# Designing a minibinder against a thioesterase-like protein

The target is a fluoroacetyl-CoA-specific thioesterase-like domain-containing protein from Actinomycetota.

Target sequence: MTVETGMRGEATLVVTEADTACALGSGDIDVLGTPRLIALCEEATMAALVGSLEANSSSVGMRIRVDHLQPTPVGAQVSAEATLEKIDGRRLTFTVSVSDSGGLVAAGKITRVLIDRDKFMGKCCSTN

Starting binder: MSVEVILPFLFPKDVPNYEQWVEIQRNLFKELKEEGEVGDEDEEIFEQSLKLFKKFWEARAKNS

Structure prediction before any mutation:
Amino acid sequence: MTVETGMRGEATLVVTEADTACALGSGDIDVLGTPRLIALCEEATMAALVGSLEANSSSVGMRIRVDHLQPTPVGAQVSAEATLEKIDGRRLTFTVSVSDSGGLVAAGKITRVLIDRDKFMGKCCSTN
Amino acid sequence: MSVEVILPFLFPKDVPNYEQWVEIQRNLFKELKEEGEVGDEDEEIFEQSLKLFKKFWEARAKNS
């Protein structure tokens, strides 16, 4: 299996009360909270890599830079799309965007790092 | 709003509490630093990322 630029992944979410800025304690507005939006973008980057990694390889997140541009209310659906734009050694740089029915909600970049699964996961956790 | 986050492993399975979730993140951050992928200059961003995601993680742990 080979990781190539242009690989794409997607993740979707219907926003719930648990996903809101209100649930995160930062305000009284029932809109999608930024931590959940970031998690959705991470899910999209992982989806882009499904089936492309060697059996003993995995990826971990290194850096996320995202502009959260528009609010999304509870009950609305958002979709994150990730595209692998650059491969630099073990570093994988994705461009990500998130949209709802009204258009663009967020955009940014995520860097993941390819790692040896047995070496890294044996140090942090070993459950499968 | 612009956000920068460094969190290596957002969704580890079977983590009983926030402190163990943090320990997983710290161990992976240390490994990435030893490998040259992040540096000392990234430690403040990493620490702020742990704080940013605390309530998010706690909310998901209750519902998992």
């Amino acid at each position: 299996m080979t990781v190539e630029t242009g690989m794409r992944g997607e993740a979707t979410l219907v926003v719930t009360e648990a996903d809101t800025a209100c649930a995160l304690g930062s305000g009284d507005i029932d809109v999608l909270g930024t931590p959940r939006l970031i998690a959705l973008c991470e899910e999209a980057t992982m989806a882009a890599l499904v089936g492309s990694l060697e059996a003993n390889s995995s990826s971990v997140g290194m850096r996320i830079r995202v502009d959260h541009l528009q609010p999304t209310p509870v009950g609305a659906q958002v979709s994150a799309e990730a595209t692998l734009e650059k491969i630099d050694g073990r570093r994988l740089t994705f461009t990500v965007s998130v949209s709802d029915s009204g258009g663009l909600v967020a955009a940014g970049k995520i860097t993941r790092v390819l790692i040896d699964r047995d070496k890294f996961m044996g140090k942090c956790c070993s459950t499968n | 709003m612009s956000v920068e986050v460094i969190l290596p492993f957002l969704f580890p399975k079977d983590v009983p509490n926030y402190e163990q979730w943090v320990e997983i993140q710290r161990n992976l951050f240390k490994e990435l630093k030893e490998e040259g992928e992040v540096g000392d200059e990234d430690e403040e961003i990493f620490e702020q990322s742990l704080k940013l995601f605390k309530k998010f993680w706690e909310a998901r742990a209750k519902n998992s």

Nothing here is measured: every structure and every effect on binding is a model's prediction.

## Trial 1: E37A+F56Q

Does binding get worse or better with E37A+F56Q?

Prediction: Worse, most likely, so the starting design remains the baseline, the best design so far. Alanine gives up the salt bridges from binder loop residue Glu37 to target Arg90 and Arg91. In the second helix, Gln56 touches target Leu24 instead of Arg36 and Ala39. Either change could be responsible.

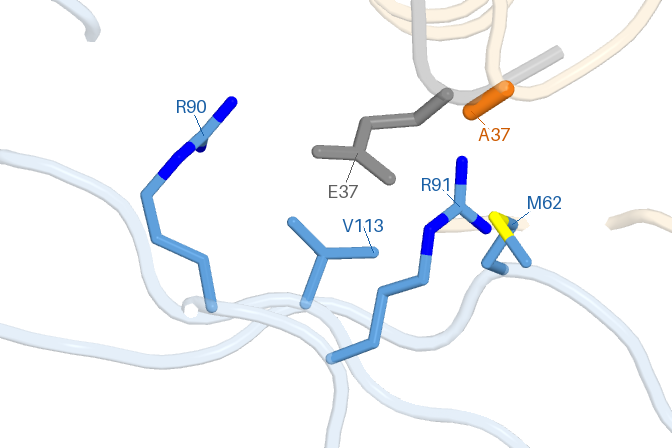
E37A near target Met62, Arg90, Arg91 and Val113, with the old side chain gray, the new one orange and target residues blue. These views use one predicted model apiece and draw its polar contacts as dashes; the text follows the consensus of the predictions, so the two can differ.

## Trial 2: V5K+F9L

How does V5K+F9L change affinity?

Prediction: Probably lowers it sharply. Binder strand residue Val5 rests against target Ile64, and loop residue Phe9 against Met121. The variant cannot be placed reliably, but a charge beside nonpolar Ile64 is a plausible liability.

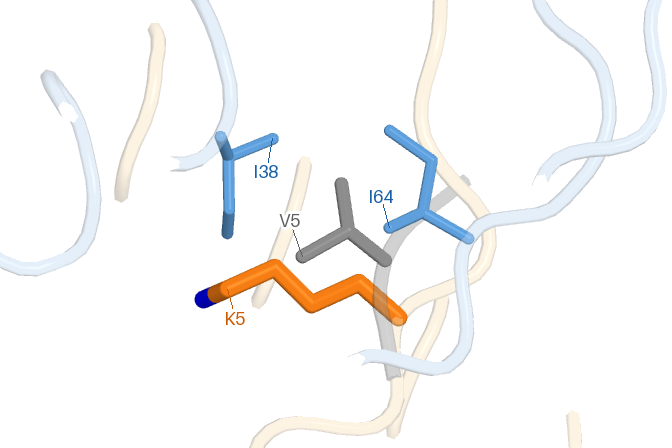
V5K beside target Ile38 and Ile64.

## Trial 3: V38A+F53S

What does V38A+F53S do to the bound state?

Prediction: It is greatly destabilised. In the baseline, binder Val38 meets target Met62, while Phe53 covers Pro35 and Ile38. No dependable bound structure emerges, perhaps because both mutations strip away hydrophobic surface.

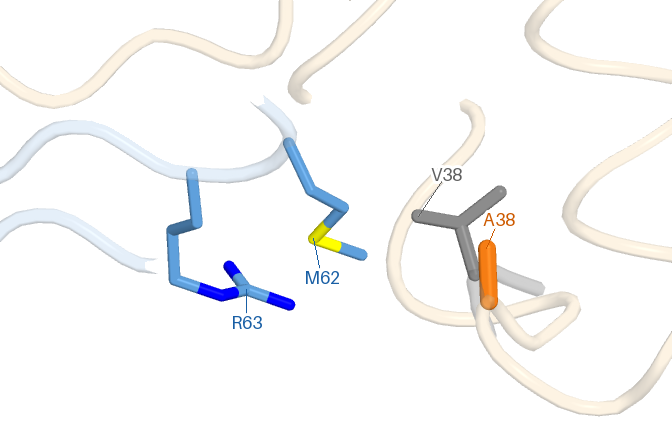
V38A beside target Met62 and Arg63.

## Trial 4: L7F+D42M

You need a binder at least as good as the baseline. Does L7F+D42M clear that bar?

Prediction: No, it falls far short. Binder Leu7 only grazes target Gly61 and Met62, and Asp42 pairs with target Arg63. The variant's placement is uncertain. Methionine cannot keep that salt bridge, and a ring may crowd the loop.

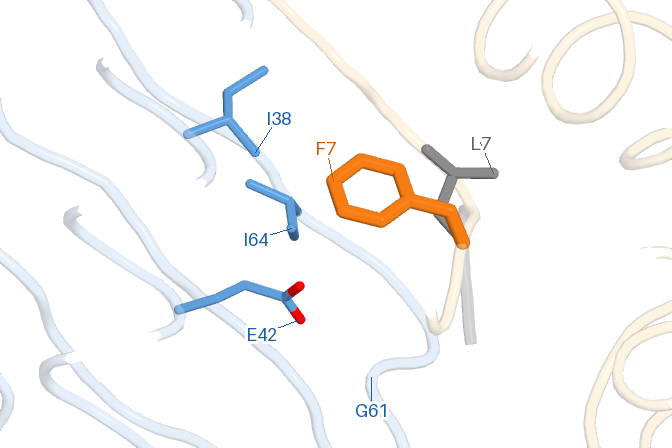
L7F among target Ile38, Glu42, Gly61 and Ile64.

## Trial 5: V5L+E35K

Would V5L+E35K outcompete the baseline for the target?

Prediction: No, plausibly it would lose. Binder Leu5 keeps the backbone hydrogen bond to target Ile64, but its side chain shifts to Ile38. Binder Glu35 pairs with target Arg90 and Lys119, whereas Lys35 brings a positive charge near Arg90, suggesting repulsion.

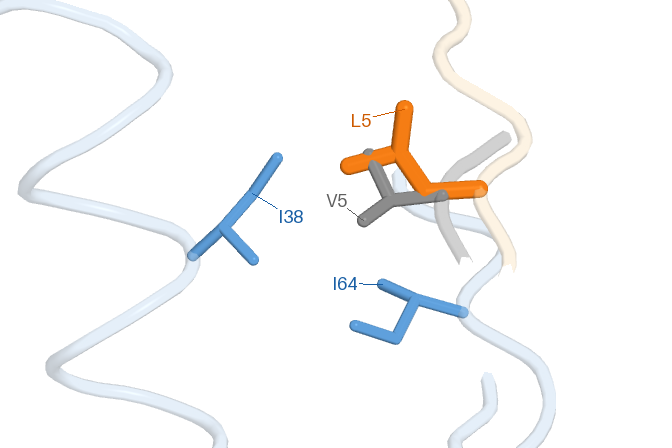
V5L beside target Ile38 and Ile64.

## Trial 6: L10I+L52V+K55S+F56W

Would L10I+L52V+K55S+F56W be a step backward?

Prediction: Yes, binding worsens. Binder residue 10 moves from target Ala39 to Glu42, and the shorter Val52 hardly reaches Pro35. Ser55 loses target Leu24, and Trp56, despite its size, finds no lasting contact. The second helix seems to loosen its hold.

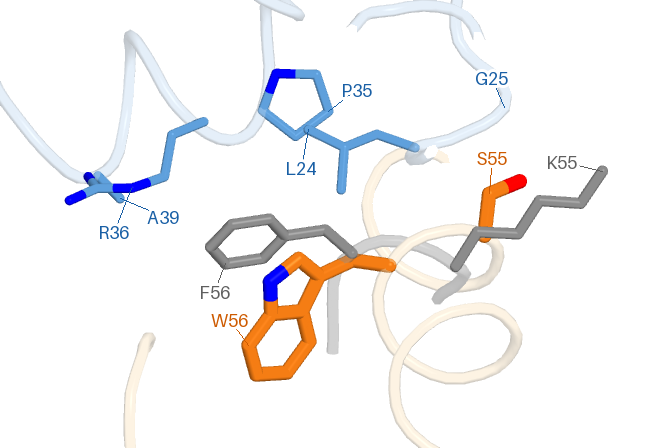
F56W and K55S near target Leu24, Gly25, Pro35, Arg36 and Ala39.

## Trial 7: I6L+L52I

Is binding better or worse with I6L+L52I?

Prediction: Worse, most likely. Binder Leu6 keeps target Arg63 and adds Met62, but Ile52 only brushes Pro35. Like valine, isoleucine branches close to the backbone, which may limit its reach here.

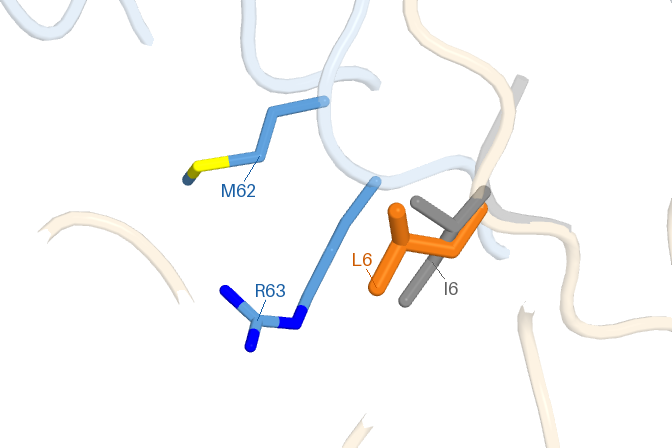
I6L beside target Met62 and Arg63.

## Trial 8: L52F+F56L

What happens to affinity with L52F+F56L?

Prediction: It probably rises, and this variant becomes the baseline. Binder Phe52 spans target Thr34, Pro35 and Ile38, where leucine reached only Pro35. Leu56 gives up Ala39 but keeps Arg36 and adds target Leu24 and Pro35. Binder Arg60 also gains a salt bridge to target Glu43. The relocated ring appears to cover this patch better, though neither mutation is tested alone.

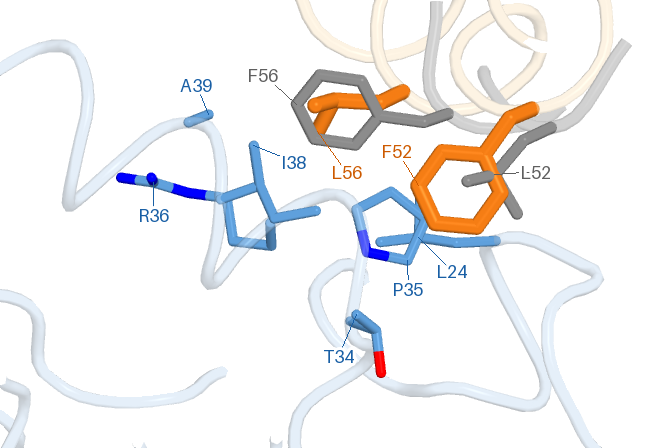
F56L and L52F against target Leu24, Thr34, Pro35, Arg36, Ile38 and Ala39.

## Trial 9: F9G+L32F

How would you characterise the impact of F9G+L32F on the bound state?

Prediction: It is strongly destabilised. Binder Phe32 adds target Met62 to leucine's contacts with Val60 and Val113. Gly9 loses the side chain that touches target Cys124 in the baseline and takes over Pro8's backbone hydrogen bond to Gly61. This rearrangement could reflect a floppier loop, crowding at 32, or both.

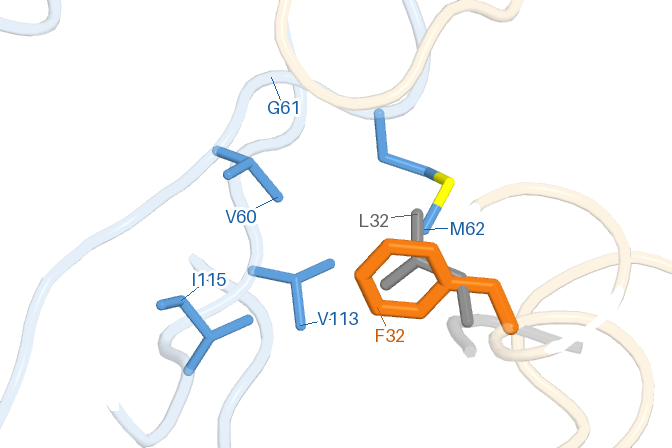
L32F among target Val60, Gly61, Met62, Val113 and Ile115.

## Trial 10: I24L+E37F

Is I24L+E37F at least as good as the baseline?

Prediction: Yes, and it surpasses it, becoming the new baseline. Binder Phe37 trades glutamate's salt bridges for a bed of target Met62, Arg90, Arg91 and Val113. Arginine has a hydrocarbon stem and a flat tip, both suitable neighbours for a ring. In the first helix, binder residue 24 slips off target Cys124, which Asn27 now touches.

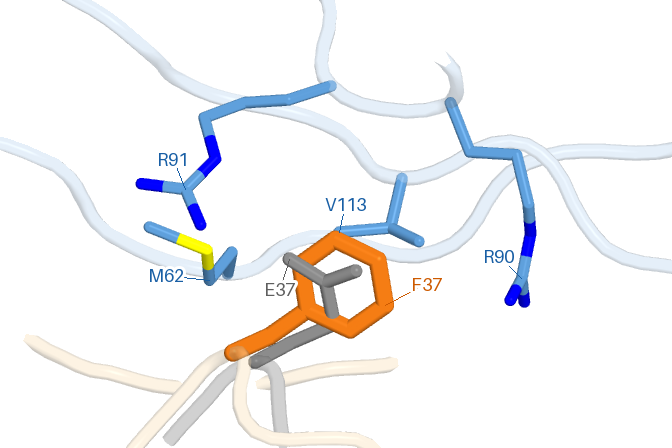
E37F against target Met62, Arg90, Arg91 and Val113.

## Trial 11: V5R+L28Q

In a contest for the target, would V5R+L28Q beat the baseline?

Prediction: No, plausibly it would lose badly. Binder Val5 sits against target Ile64, and Leu28 against Phe120 and Cys124. The variant has no trustworthy placement, possibly because both mutations put polar groups into hydrophobic contacts.

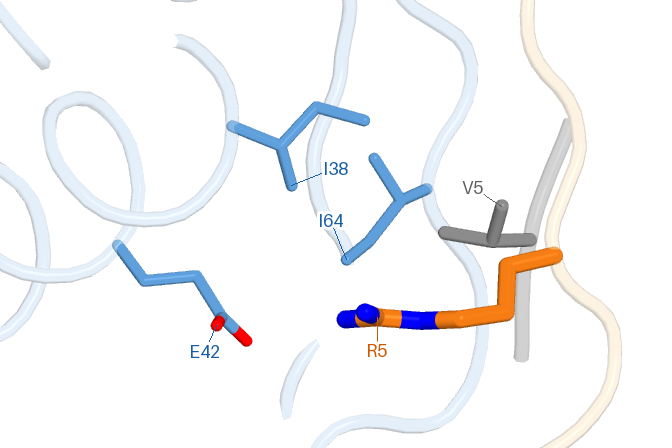
V5R near target Ile38, Glu42 and Ile64.

## Trial 12: M1Q+L7V

Would M1Q+L7V set this binder back?

Prediction: No, it is a step forward and is carried on as the baseline. Binder Gln1 keeps the backbone hydrogen bond to target His68 but loses methionine's contact with Thr34. Val7, like leucine, only skims the target. Elsewhere, binder Phe11 regains target Ala39 and Arg60 pairs again with Glu43. The mutated residues' own contacts do not explain the gain.

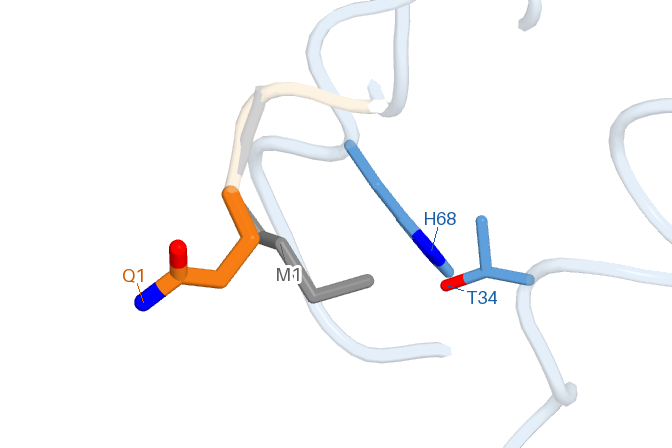
M1Q beside target Thr34 and His68.

## Trial 13: Q1E+E31G+L32R+F52I

Does Q1E+E31G+L32R+F52I make binding worse or better?

Prediction: Much worse, most likely. Binder Glu1 keeps its backbone bond, but Gly31 loses target Phe120 and the salt bridge to Lys123. Arg32 retains only Val113 from a hydrophobic patch that includes Val60 and Phe120, and Ile52 retains only Pro35. Both helices lose contacts, so no single mutation can be blamed.

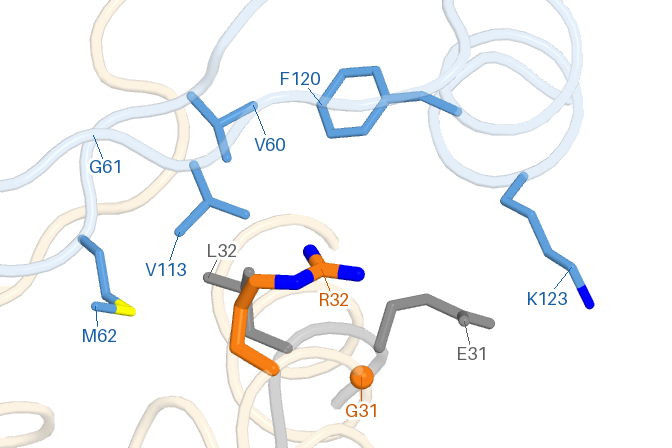
L32R and E31G near target Val60, Gly61, Met62, Val113, Phe120 and Lys123.

## Trial 14: Q1M+F37E+W57I+A59I

How does affinity respond to Q1M+F37E+W57I+A59I?

Prediction: It probably falls. Binder Met1 recovers target Thr34, and Glu37 restores the salt bridges to Arg90 and Arg91 but leaves Met62. Ile57, like tryptophan, has no persistent contact, and Ile59 scarcely reaches the target. This fits a preference for a ring at 37 without isolating it.

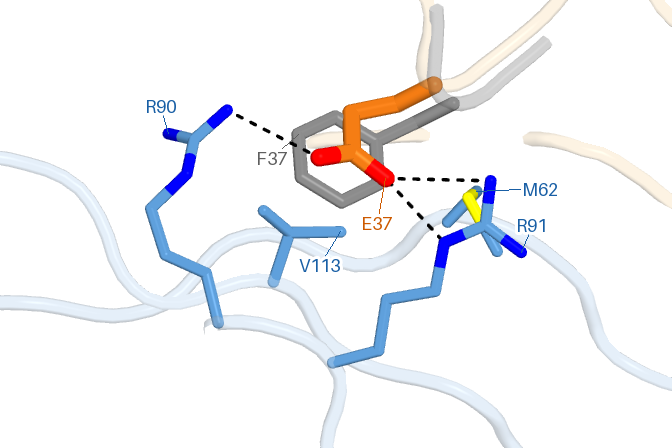
F37E beside target Met62, Arg90, Arg91 and Val113.

## Trial 15: S2R+V5A+Q20E+L28M

How does S2R+V5A+Q20E+L28M affect the bound state?

Prediction: It is stabilised, and the variant becomes the baseline. Binder Arg2 replaces serine's hydrogen bond to target Asp67 with a salt bridge. Ala5 keeps both backbone and side-chain contact with Ile64, so a small residue seems sufficient. Flexible Met28 holds target Phe120 and exchanges Met121 and Cys124 for Val60. Residue 20 stays off the interface. The credit belongs to the combination.

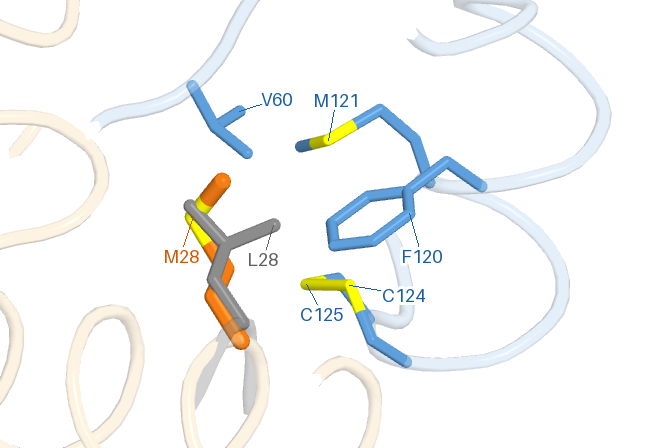
L28M among target Val60, Phe120, Met121, Cys124 and Cys125.

## Trial 16: P8F+L32F

Does P8F+L32F meet the standard set by the baseline?

Prediction: No, it falls well below it. Binder Phe8 touches target Met62 but loses proline's backbone hydrogen bond to Gly61. Phe32 adds target Ile115, while binder Met28 loses Val60. Proline may be needed to shape the loop, and a ring at 32 may displace its neighbours.

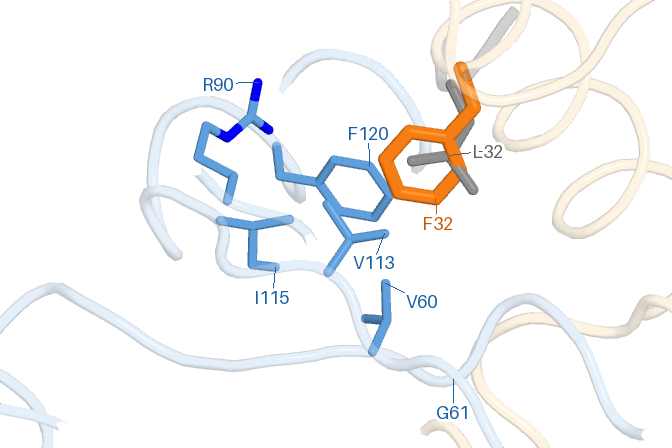
L32F among target Val60, Gly61, Arg90, Val113, Ile115 and Phe120.

## Trial 17: F9G+F11H

Would F9G+F11H win the target from the baseline?

Prediction: No, plausibly it would lose by a wide margin. Binder His11 keeps target Ala39, hydrogen-bonds to its backbone and adds Glu43 and Met46. Neither Phe9 nor Gly9 holds a lasting contact here, so the contacts do not explain the drop. Phe9 may support the binder's own fold.

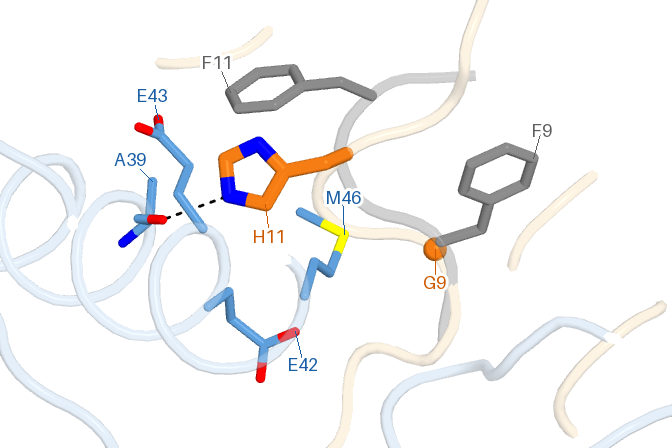
F11H and F9G near target Ala39, Glu42, Glu43 and Met46.

## What this target wants from a binder

The best design comes from trial 15 and carries M1Q+S2R+V5A+L7V+Q20E+I24L+L28M+E37F+L52F+F56L. It is predicted to bind far better than the start, with a confidently modelled interface.

Final binder: QRVEAIVPFLFPKDVPNYEEWVELQRNMFKELKEEGFVGDEDEEIFEQSLKFFKKLWEARAKNS

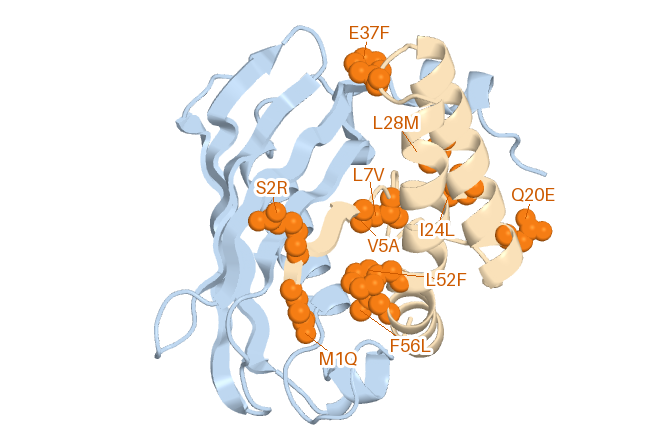
The final complex, with the target pale blue, the binder pale orange and side chains that differ from the start as orange spheres.

The predictions favor a binder strand whose residues 1, 3 and 5 make backbone hydrogen bonds to target His68, Val66 and Ile64, followed by Pro8 bonding to Gly61. Position 5 appears to suit a small nonpolar side chain. Around the strand, binder Arg2, Glu4 and Asp42 complement target Asp67, Arg65 and Arg63.

They also favor two hydrophobic patches. In one, binder Met28 and Leu32 cover target Val60 and Phe120, while Phe37 lies against Met62, Val113 and two arginines, with Glu35 pairing with Arg90. In the other, binder Phe52, Phe53 and Leu56 surround target Pro35.

The changes to avoid, on these predictions, are positive charge at binder positions 5 and 35, polar residues at 28 and 53, phenylalanine or arginine at 32, valine or isoleucine at 52, and replacement of Pro8 or Phe9. Every trial combines mutations, so each of these preferences remains an inference.